Q: Which surface of the target, an acylphosphatase from Bacillota, does this nanobody cover?

A: A helix and the strands beside it, where charged and nonpolar side chains mingle. Every structure and outcome here is a computed prediction, not a laboratory measurement.

Q: Here is the target: MNFFKKFQTKYPKNPISATTEPLPIGDEVRMHYRFTGLVQGVGFRVEMWRRAMNMKLTGWVKNNFDGSVDAELQGPRQRIEKLIQQMHEIPRIHIETMDCQEIPLQEESEFELLNY

And the starting nanobody: DVQLVESGGGLVQAGGSLRLSCAASGFTFSSSFMYWGRQAPGKGREWVSGITPSGAITAYASSVKGRFTISRDNAKNTLYLQMNNLKPEDTALYYCVKGNRFSSGRSDFDDASDYWGQGTQVTVSS

Here is the predicted structure of the unmutated complex.
């Protein structure tokens, strides 16, 4: 879905203004993350969801039973890494470890806040 | 084909500094996770530091944190390791590694998809 929609919107009917610097653009990737530390009960999932929506990234984020947080993010690599950098900068969130790897792209249109 | 060529090693006195470089070719450097590893004589391989493709996130082994700095220049396809306040226990063959994942806690150097350079020798005298 988003892969085809992204292709179909590549050529907008109206000229795009160059007066505003857009979010980073690049080839689409999908990344899996696992975070440990003080990452549950501190607004982690909401903060990630809000940033993903603003950066037009798709995927999901959820709390795990063991206290860690898993997330998958899809979109331009530079946007994903920028979002992750911003998560590290939120004062009430303390990421002790982060593991990540690239995974296959998926068809999806939104970023979901998942429950357990 | 993937090529990783390390340079910048040498003999240095304890407390000194060295900067290692890794020239990369044969793959899209700016999309790859990169690491430095090392192997001291008679010991197993040790993960030293890692960096994400954009360079935005870095990680270090506890033994080098605060002394070593990993960086990359994606325009030059080059990975760097700035090593300050060197100690004799830093003596090792240092490797540039192309990997498929990033971990801030512990890296797995035995991933079958990792590619290792030939290494550059760092020797720290007391």
């Amino acid at each position: 879905m988003n892969f085809f929609k992204k292709f179909q919107t590549k050529y907008p009917k109206n000229p795009i203004s160059a007066t505003t610097e857009p979010l980073p653009i690049g080839d689409e990737v999908r990344m899996h993350y696992r975070f440990t530390g003080l990452v549950q009960g501190v607004g982690f999932r909401v903060e990630m969801w809000r940033r993903a929506m603003n950066m037009k990234l798709t995927g999901w984020v959820k709390n795990n039973f063991d206290g860690s947080v898993d997330a998958e993010l899809q979109g331009p690599r530079q946007r994903i890494e920028k979002l992750i950098q911003q998560m590290h900068e939120i004062p009430r969130i303390h990421i002790e470890t982060m593991d990540c790897q690239e995974i296959p792209l998926q068809e999806e249109s939104e970023f979901e806040l998942l429950n357990y | 084909d993937v090529q990783l060529v390390e340079s910048g090693g040498g003999l240095v006195q304890a407390g000194g500094s060295l900067r290692l470089s890794c020239a990369a070719s044969g793959f899209t450097f700016s999309s790859s996770f990169m690491y430095w590893g090392r192997q001291a004589p008679g010991k197993g391989r040790e993960w030293v530091s890692g960096i994400t493709p954009s360079g935005a996130i870095t990680a270090y082994a506890s033994s080098v944190k605060g002394r070593f700095t990993i960086s990359r220049d994606n325009a030059k396809n080059t990975l760097y390791l700035q090593m300050n306040n060197l100690k004799p226990e830093d003596t090792a063959l240092y490797y540039c590694v192309k990997g498929n994942r990033f971990s801030s806690g512990r890296s797995d150097f035995d991933d079958a998809s990792d590619y290792w350079g030939q290494g550059t020798q760092v020797t720290v005298s007391s």

With each chain numbered sequentially, rather than by an antibody scheme, what touches what?

A: The binder's CDR2 loop lies against the helix around target Glu81. Its CDR3 runs along the target strand from Met98 to Gln101, and Phe33 in its CDR1 rests on target Met31 and Cys100. Each round mutates the parent sequence, meaning the best binder so far.

Q: Evaluate Phe102Tyr: better binder, worse binder, or equivalent?

A: A worse binder, by prediction. In CDR3, Phe102 sits against target Met98 and Cys100 and makes a backbone-to-backbone hydrogen bond with the latter. The tyrosine variant has no reliable pose. Its added hydroxyl may be unwelcome among these nonpolar side chains.

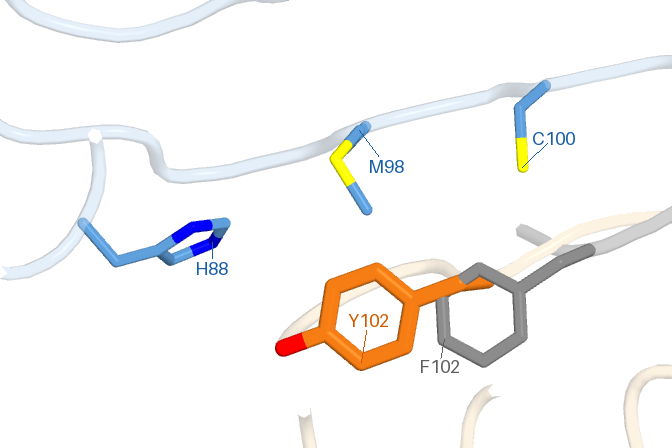
Phe102Tyr, with the old side chain in gray, the new one in orange, and target His88, Met98 and Cys100 in blue. In every panel, a dashed line is a polar contact in that particular model; the text counts only contacts that most of the models share.

Q: Would Pro53Ser be considered an affinity-maturing change?

A: Yes, it is predicted to mature affinity, and it joins the parent sequence. The CDR2 proline leans on target Arg77, whereas serine hydrogen-bonds to target Glu81. Offering that carboxylate a hydrogen-bond donor, which proline lacks, plausibly explains the gain.

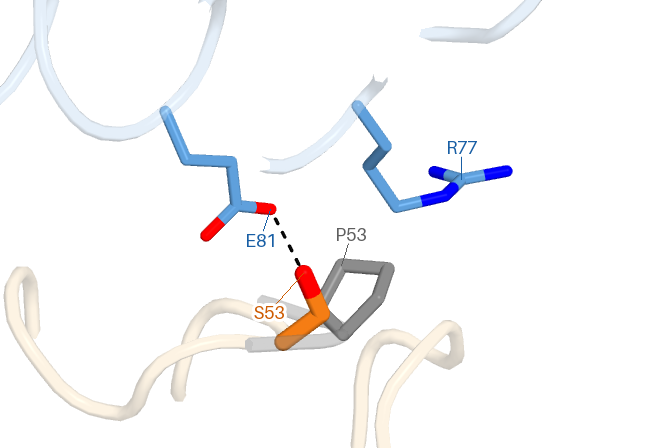
Pro53Ser with target Arg77 and Glu81.

Q: Would Ala56Lys be preferred over the parent sequence for engaging the target?

A: No, the parent is expected to bind better. Both alanine and lysine at this CDR2 position touch target Gln85, so the contacts don't explain the loss.

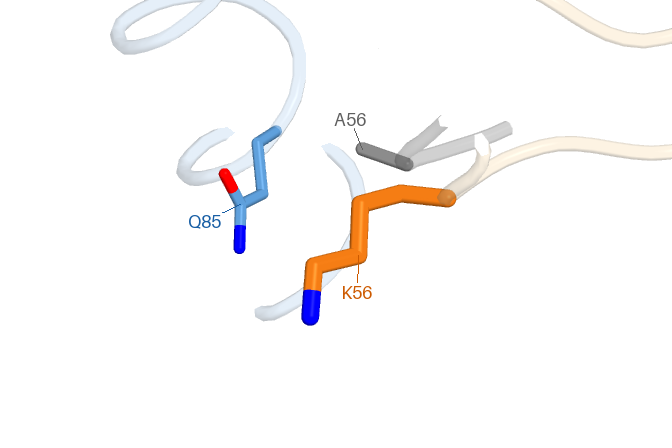
Ala56Lys beside target Gln85.

Q: What happens to binding in the Phe33Ser variant?

A: Predicted binding drops sharply. The CDR1 ring covers target Met31 and Cys100, and with serine the binder cannot be placed with confidence. A small polar side chain probably leaves that greasy patch uncovered.

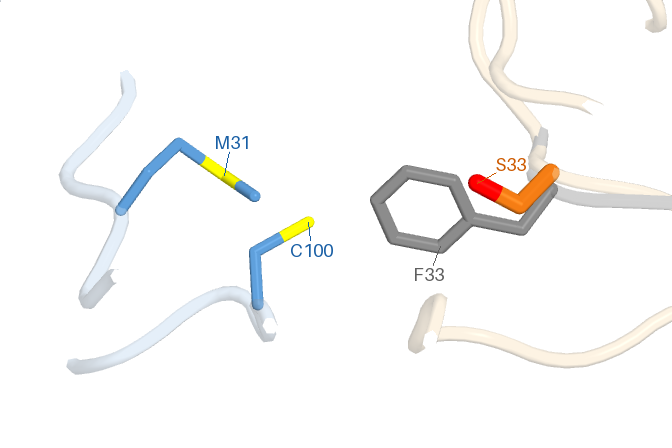
Phe33Ser laid onto the parent's pose, with target Met31 and Cys100.

Q: After Ser31Ala, how well does this binder bind?

A: About as well as before, the prediction suggests, so serine stays. Both residues at this CDR1 position contact target Arg77. Alanine adds a backbone hydrogen bond to it, without evident benefit.

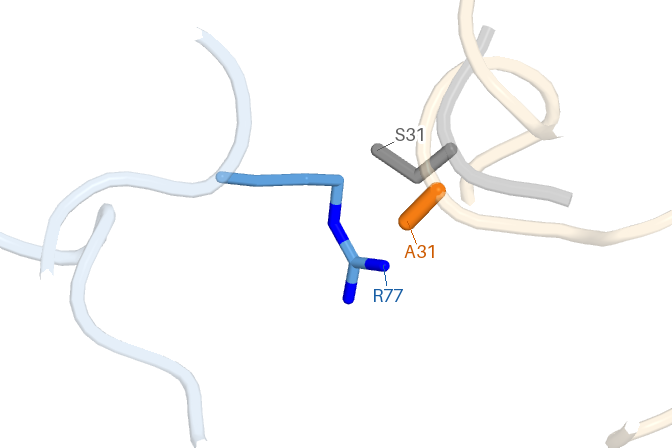
Ser31Ala beside target Arg77.

Q: I only have budget for variants that improve binding. Does Ser104Arg qualify?

A: It doesn't; computed binding falls steeply. Ser104 in CDR3 hydrogen-bonds to the backbone of target Met98 through both its own backbone and its hydroxyl. No dependable pose emerges with arginine, which is probably too long to reproduce that close pairing.

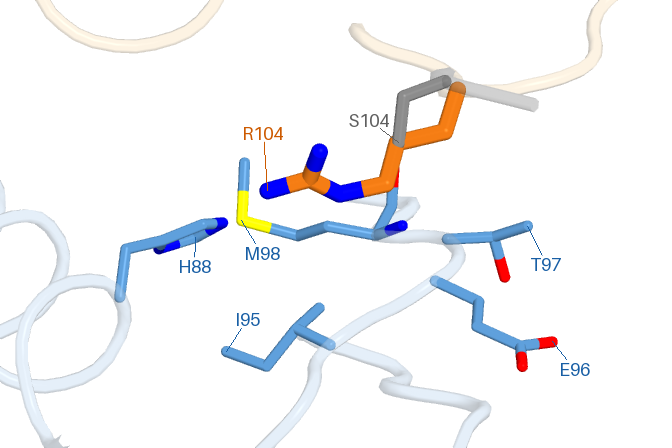
Ser104Arg laid onto the parent's pose, with target His88 and Ile95 through Met98.

Q: Is Ala56Leu a better binder, a worse one, or equivalent?

A: A better binder as modelled, and it is carried forward with Pro53Ser. Alanine touches target Gln85, while leucine lies against target Glu81 and Lys82 and hydrogen-bonds to Gln85 through its backbone. The pose also shifts: binder Thr52 gains a hydrogen bond to Glu81, binder Ser53 gains one to target Arg77 and a backbone one to Glu81, and binder Ile57 leaves target His88. Leucine may suit the hydrocarbon stems of the charged helix residues, though the rearrangement could contribute too.

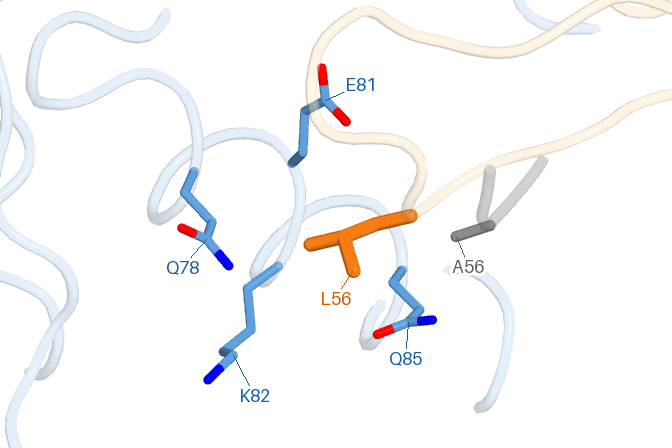
Ala56Leu with target Gln78, Glu81, Lys82 and Gln85.

Q: Would Ser31Lys count as affinity-maturing?

A: No, predicted affinity stays flat, and the parent sequence stands. Serine now only grazes target Arg77, while lysine rests against it. With alanine also neutral, this position seems to contribute little.

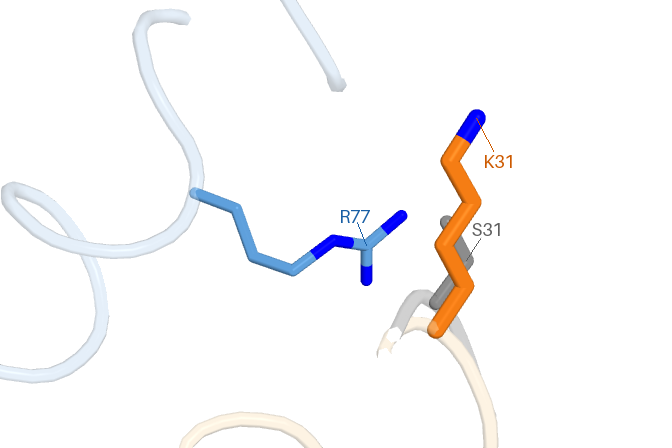
Ser31Lys beside target Arg77.

Q: Would Ser53Arg be preferred over the parent sequence?

A: No, the parent is predicted to bind far better. Binder Ser53 hydrogen-bonds to target Arg77 and Glu81, and the arginine variant's placement is uncertain. Although arginine could in principle pair with Glu81, it likely crowds the site and brings positive charge close to Arg77.

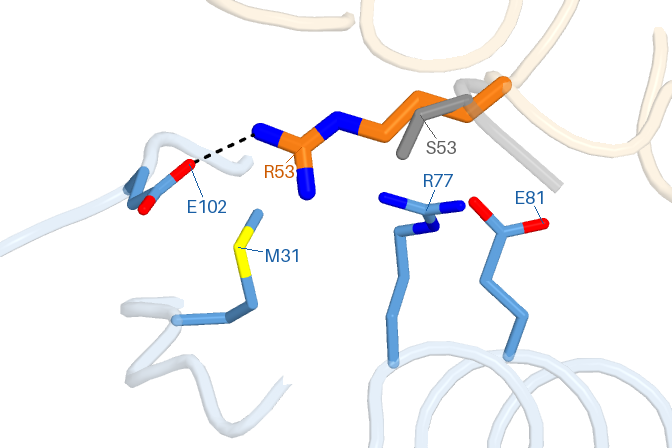
Ser53Arg with target Met31, Arg77, Glu81 and Glu102.

Q: What happens to binding with Phe102Asp?

A: It is expected to go down a long way. The ring that lies on target Met98 and Cys100 is gone, and no convincing pose remains. A carboxylate is costly to bury against nonpolar groups. Since tyrosine also loses ground, the site appears to favor a ring with no polar group.

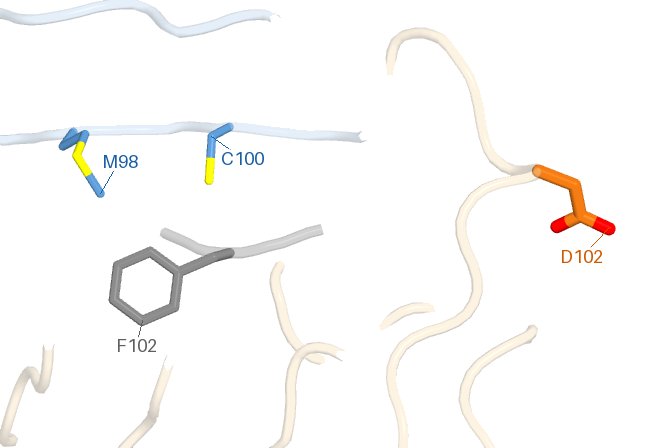
Phe102Asp laid onto the parent's pose, with target Met98 and Cys100.

Q: After Gly55Arg, how well does the nanobody bind?

A: Much less well, according to the prediction. Gly55 in CDR2 only brushes target Glu81, yet arginine leaves the binder without a trustworthy pose. Glycine may permit a backbone turn that other residues resist.

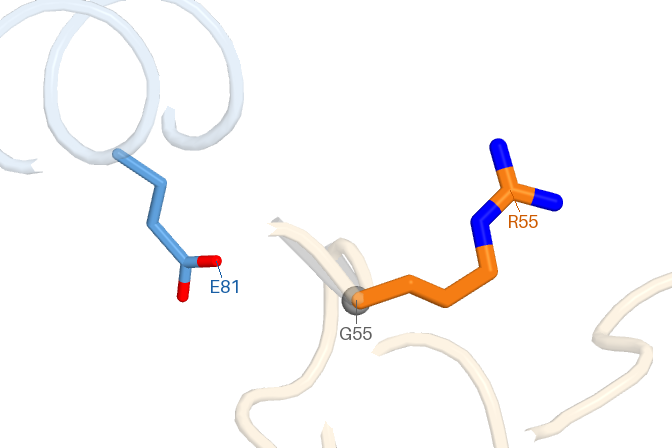
Gly55Arg beside target Glu81.

Q: If I can only pay for improvements, does Gly55Lys qualify?

A: It doesn't; modelled binding goes down. Lysine, like glycine, scarcely reaches target Glu81, so the contacts offer no explanation. Both mutations here fit a need for glycine's flexibility, but both also add bulk and positive charge, so the causes can't be separated.

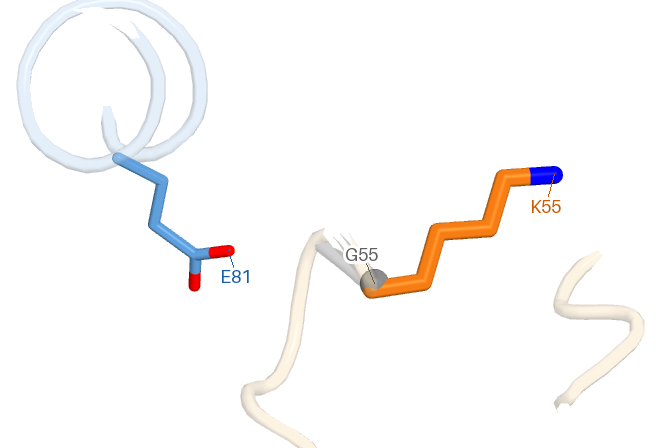
Gly55Lys beside target Glu81.

Q: Evaluate Gly105Glu: better, worse, or equivalent?

A: Equivalent in predicted binding, so it isn't kept. This CDR3 glycine skims target Thr97, and glutamate makes fuller contact with it. That extra contact apparently adds little.

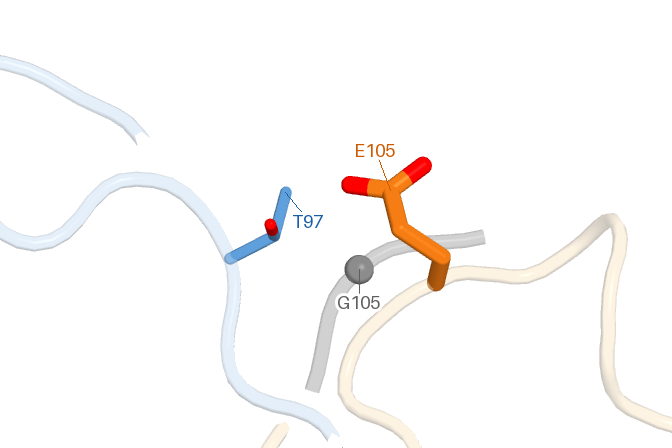
Gly105Glu beside target Thr97.

Q: Is Phe33Leu an affinity-maturing mutation?

A: No, it severely erodes computed affinity. In the current parent, Phe33 spans target Met31, Cys100 and Gln101, whereas leucine yields no well-defined pose. Together with the serine result, this suggests that the broad, flat ring matters and that being nonpolar is not enough.

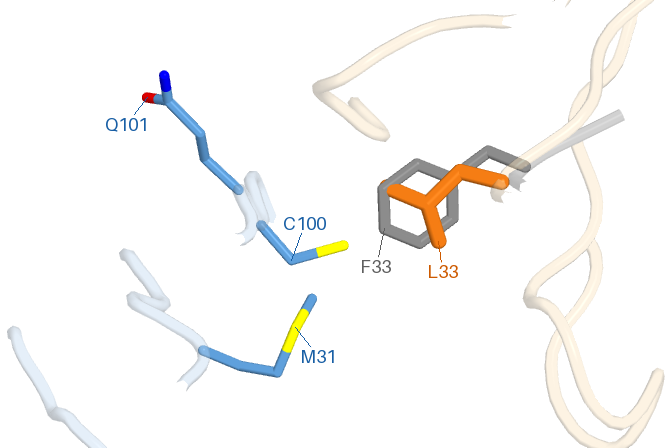
Phe33Leu with target Met31, Cys100 and Gln101.

Q: Would Thr52Asn be preferred for engaging the target?

A: No, the parent sequence is expected to bind much better. Thr52 in CDR2 hydrogen-bonds to target Glu81, and with asparagine the binding arrangement is unresolved. An amide can also donate hydrogen bonds, but its reach and shape probably fit this spot poorly.

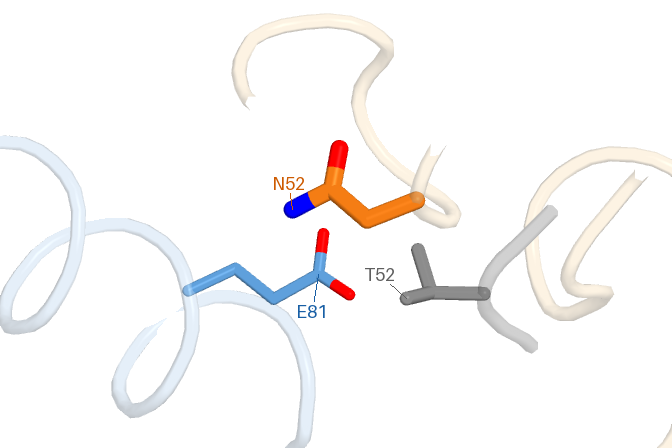
Thr52Asn beside target Glu81.

Q: What happens to binding in the Ser54Tyr variant?

A: Predicted binding goes up greatly, making this the new parent sequence. Serine in this CDR2 position touches target Glu81 and hydrogen-bonds to it through the backbone. Tyrosine keeps both interactions and extends across target Arg77 and Gln78. Elsewhere in the binder, Thr52 settles against Glu81, Gly55 gains a backbone hydrogen bond to it, and Leu56 presses on target Gln85. Binder Ser53 gives up its side-chain hydrogen bonds to Arg77 and Glu81, a cost that wider coverage of the helix seems to outweigh.

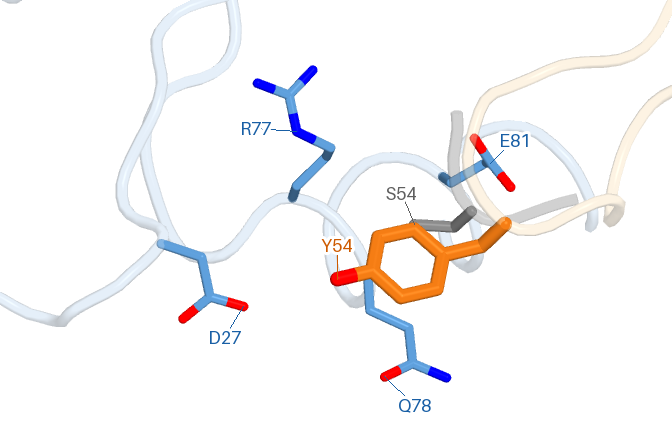
Ser54Tyr with target Asp27, Arg77, Gln78 and Glu81.

Q: Which design comes out best overall?

A: Pro53Ser+Ser54Tyr+Ala56Leu, with all three mutations in CDR2. It has a confidently modelled interface and is predicted to bind far better than the starting nanobody.

Its sequence is: DVQLVESGGGLVQAGGSLRLSCAASGFTFSSSFMYWGRQAPGKGREWVSGITSYGLITAYASSVKGRFTISRDNAKNTLYLQMNNLKPEDTALYYCVKGNRFSSGRSDFDDASDYWGQGTQVTVSS

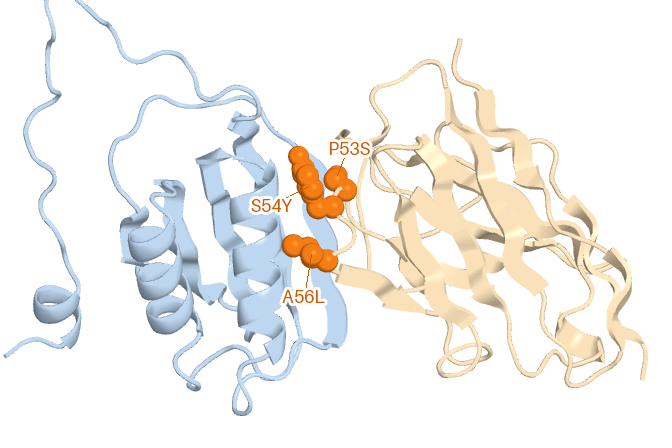
The whole final complex, with the target in pale blue, the binder in pale orange, and the side chains from Pro53Ser+Ser54Tyr+Ala56Leu as orange spheres.

Q: So what does this target want from a binder?

A: On the helix, the predictions favor a CDR2 that surrounds target Glu81 with hydrogen bonds, from the Thr52 side chain and the backbone of binder residues 53 through 56. They favor a small serine at 53 and glycine at 55, with larger uncharged side chains, tyrosine at 54 and leucine at 56, lying along the helix.

On the strands, they favor binder Phe33 and Phe102 over the nonpolar patch of target Met31, Met98 and Cys100. Binder Phe102 and Ser104 also pair with the target's backbone, helped by the serine's small hydroxyl group. In the final model, binder Ile57 contacts target Ile84, Gln85 and Met98, while target Asp99 takes a salt bridge from binder Arg101 and a hydrogen bond from binder Ser103, though no round tests those three positions.

Binder positions 31 and 105 tolerate the mutations tried but gain nothing from them. The predictions argue against replacing either phenylalanine, swapping Thr52 for asparagine, or placing long, positively charged side chains at binder positions 53, 55, 56 or 104, even when a target glutamate lies nearby.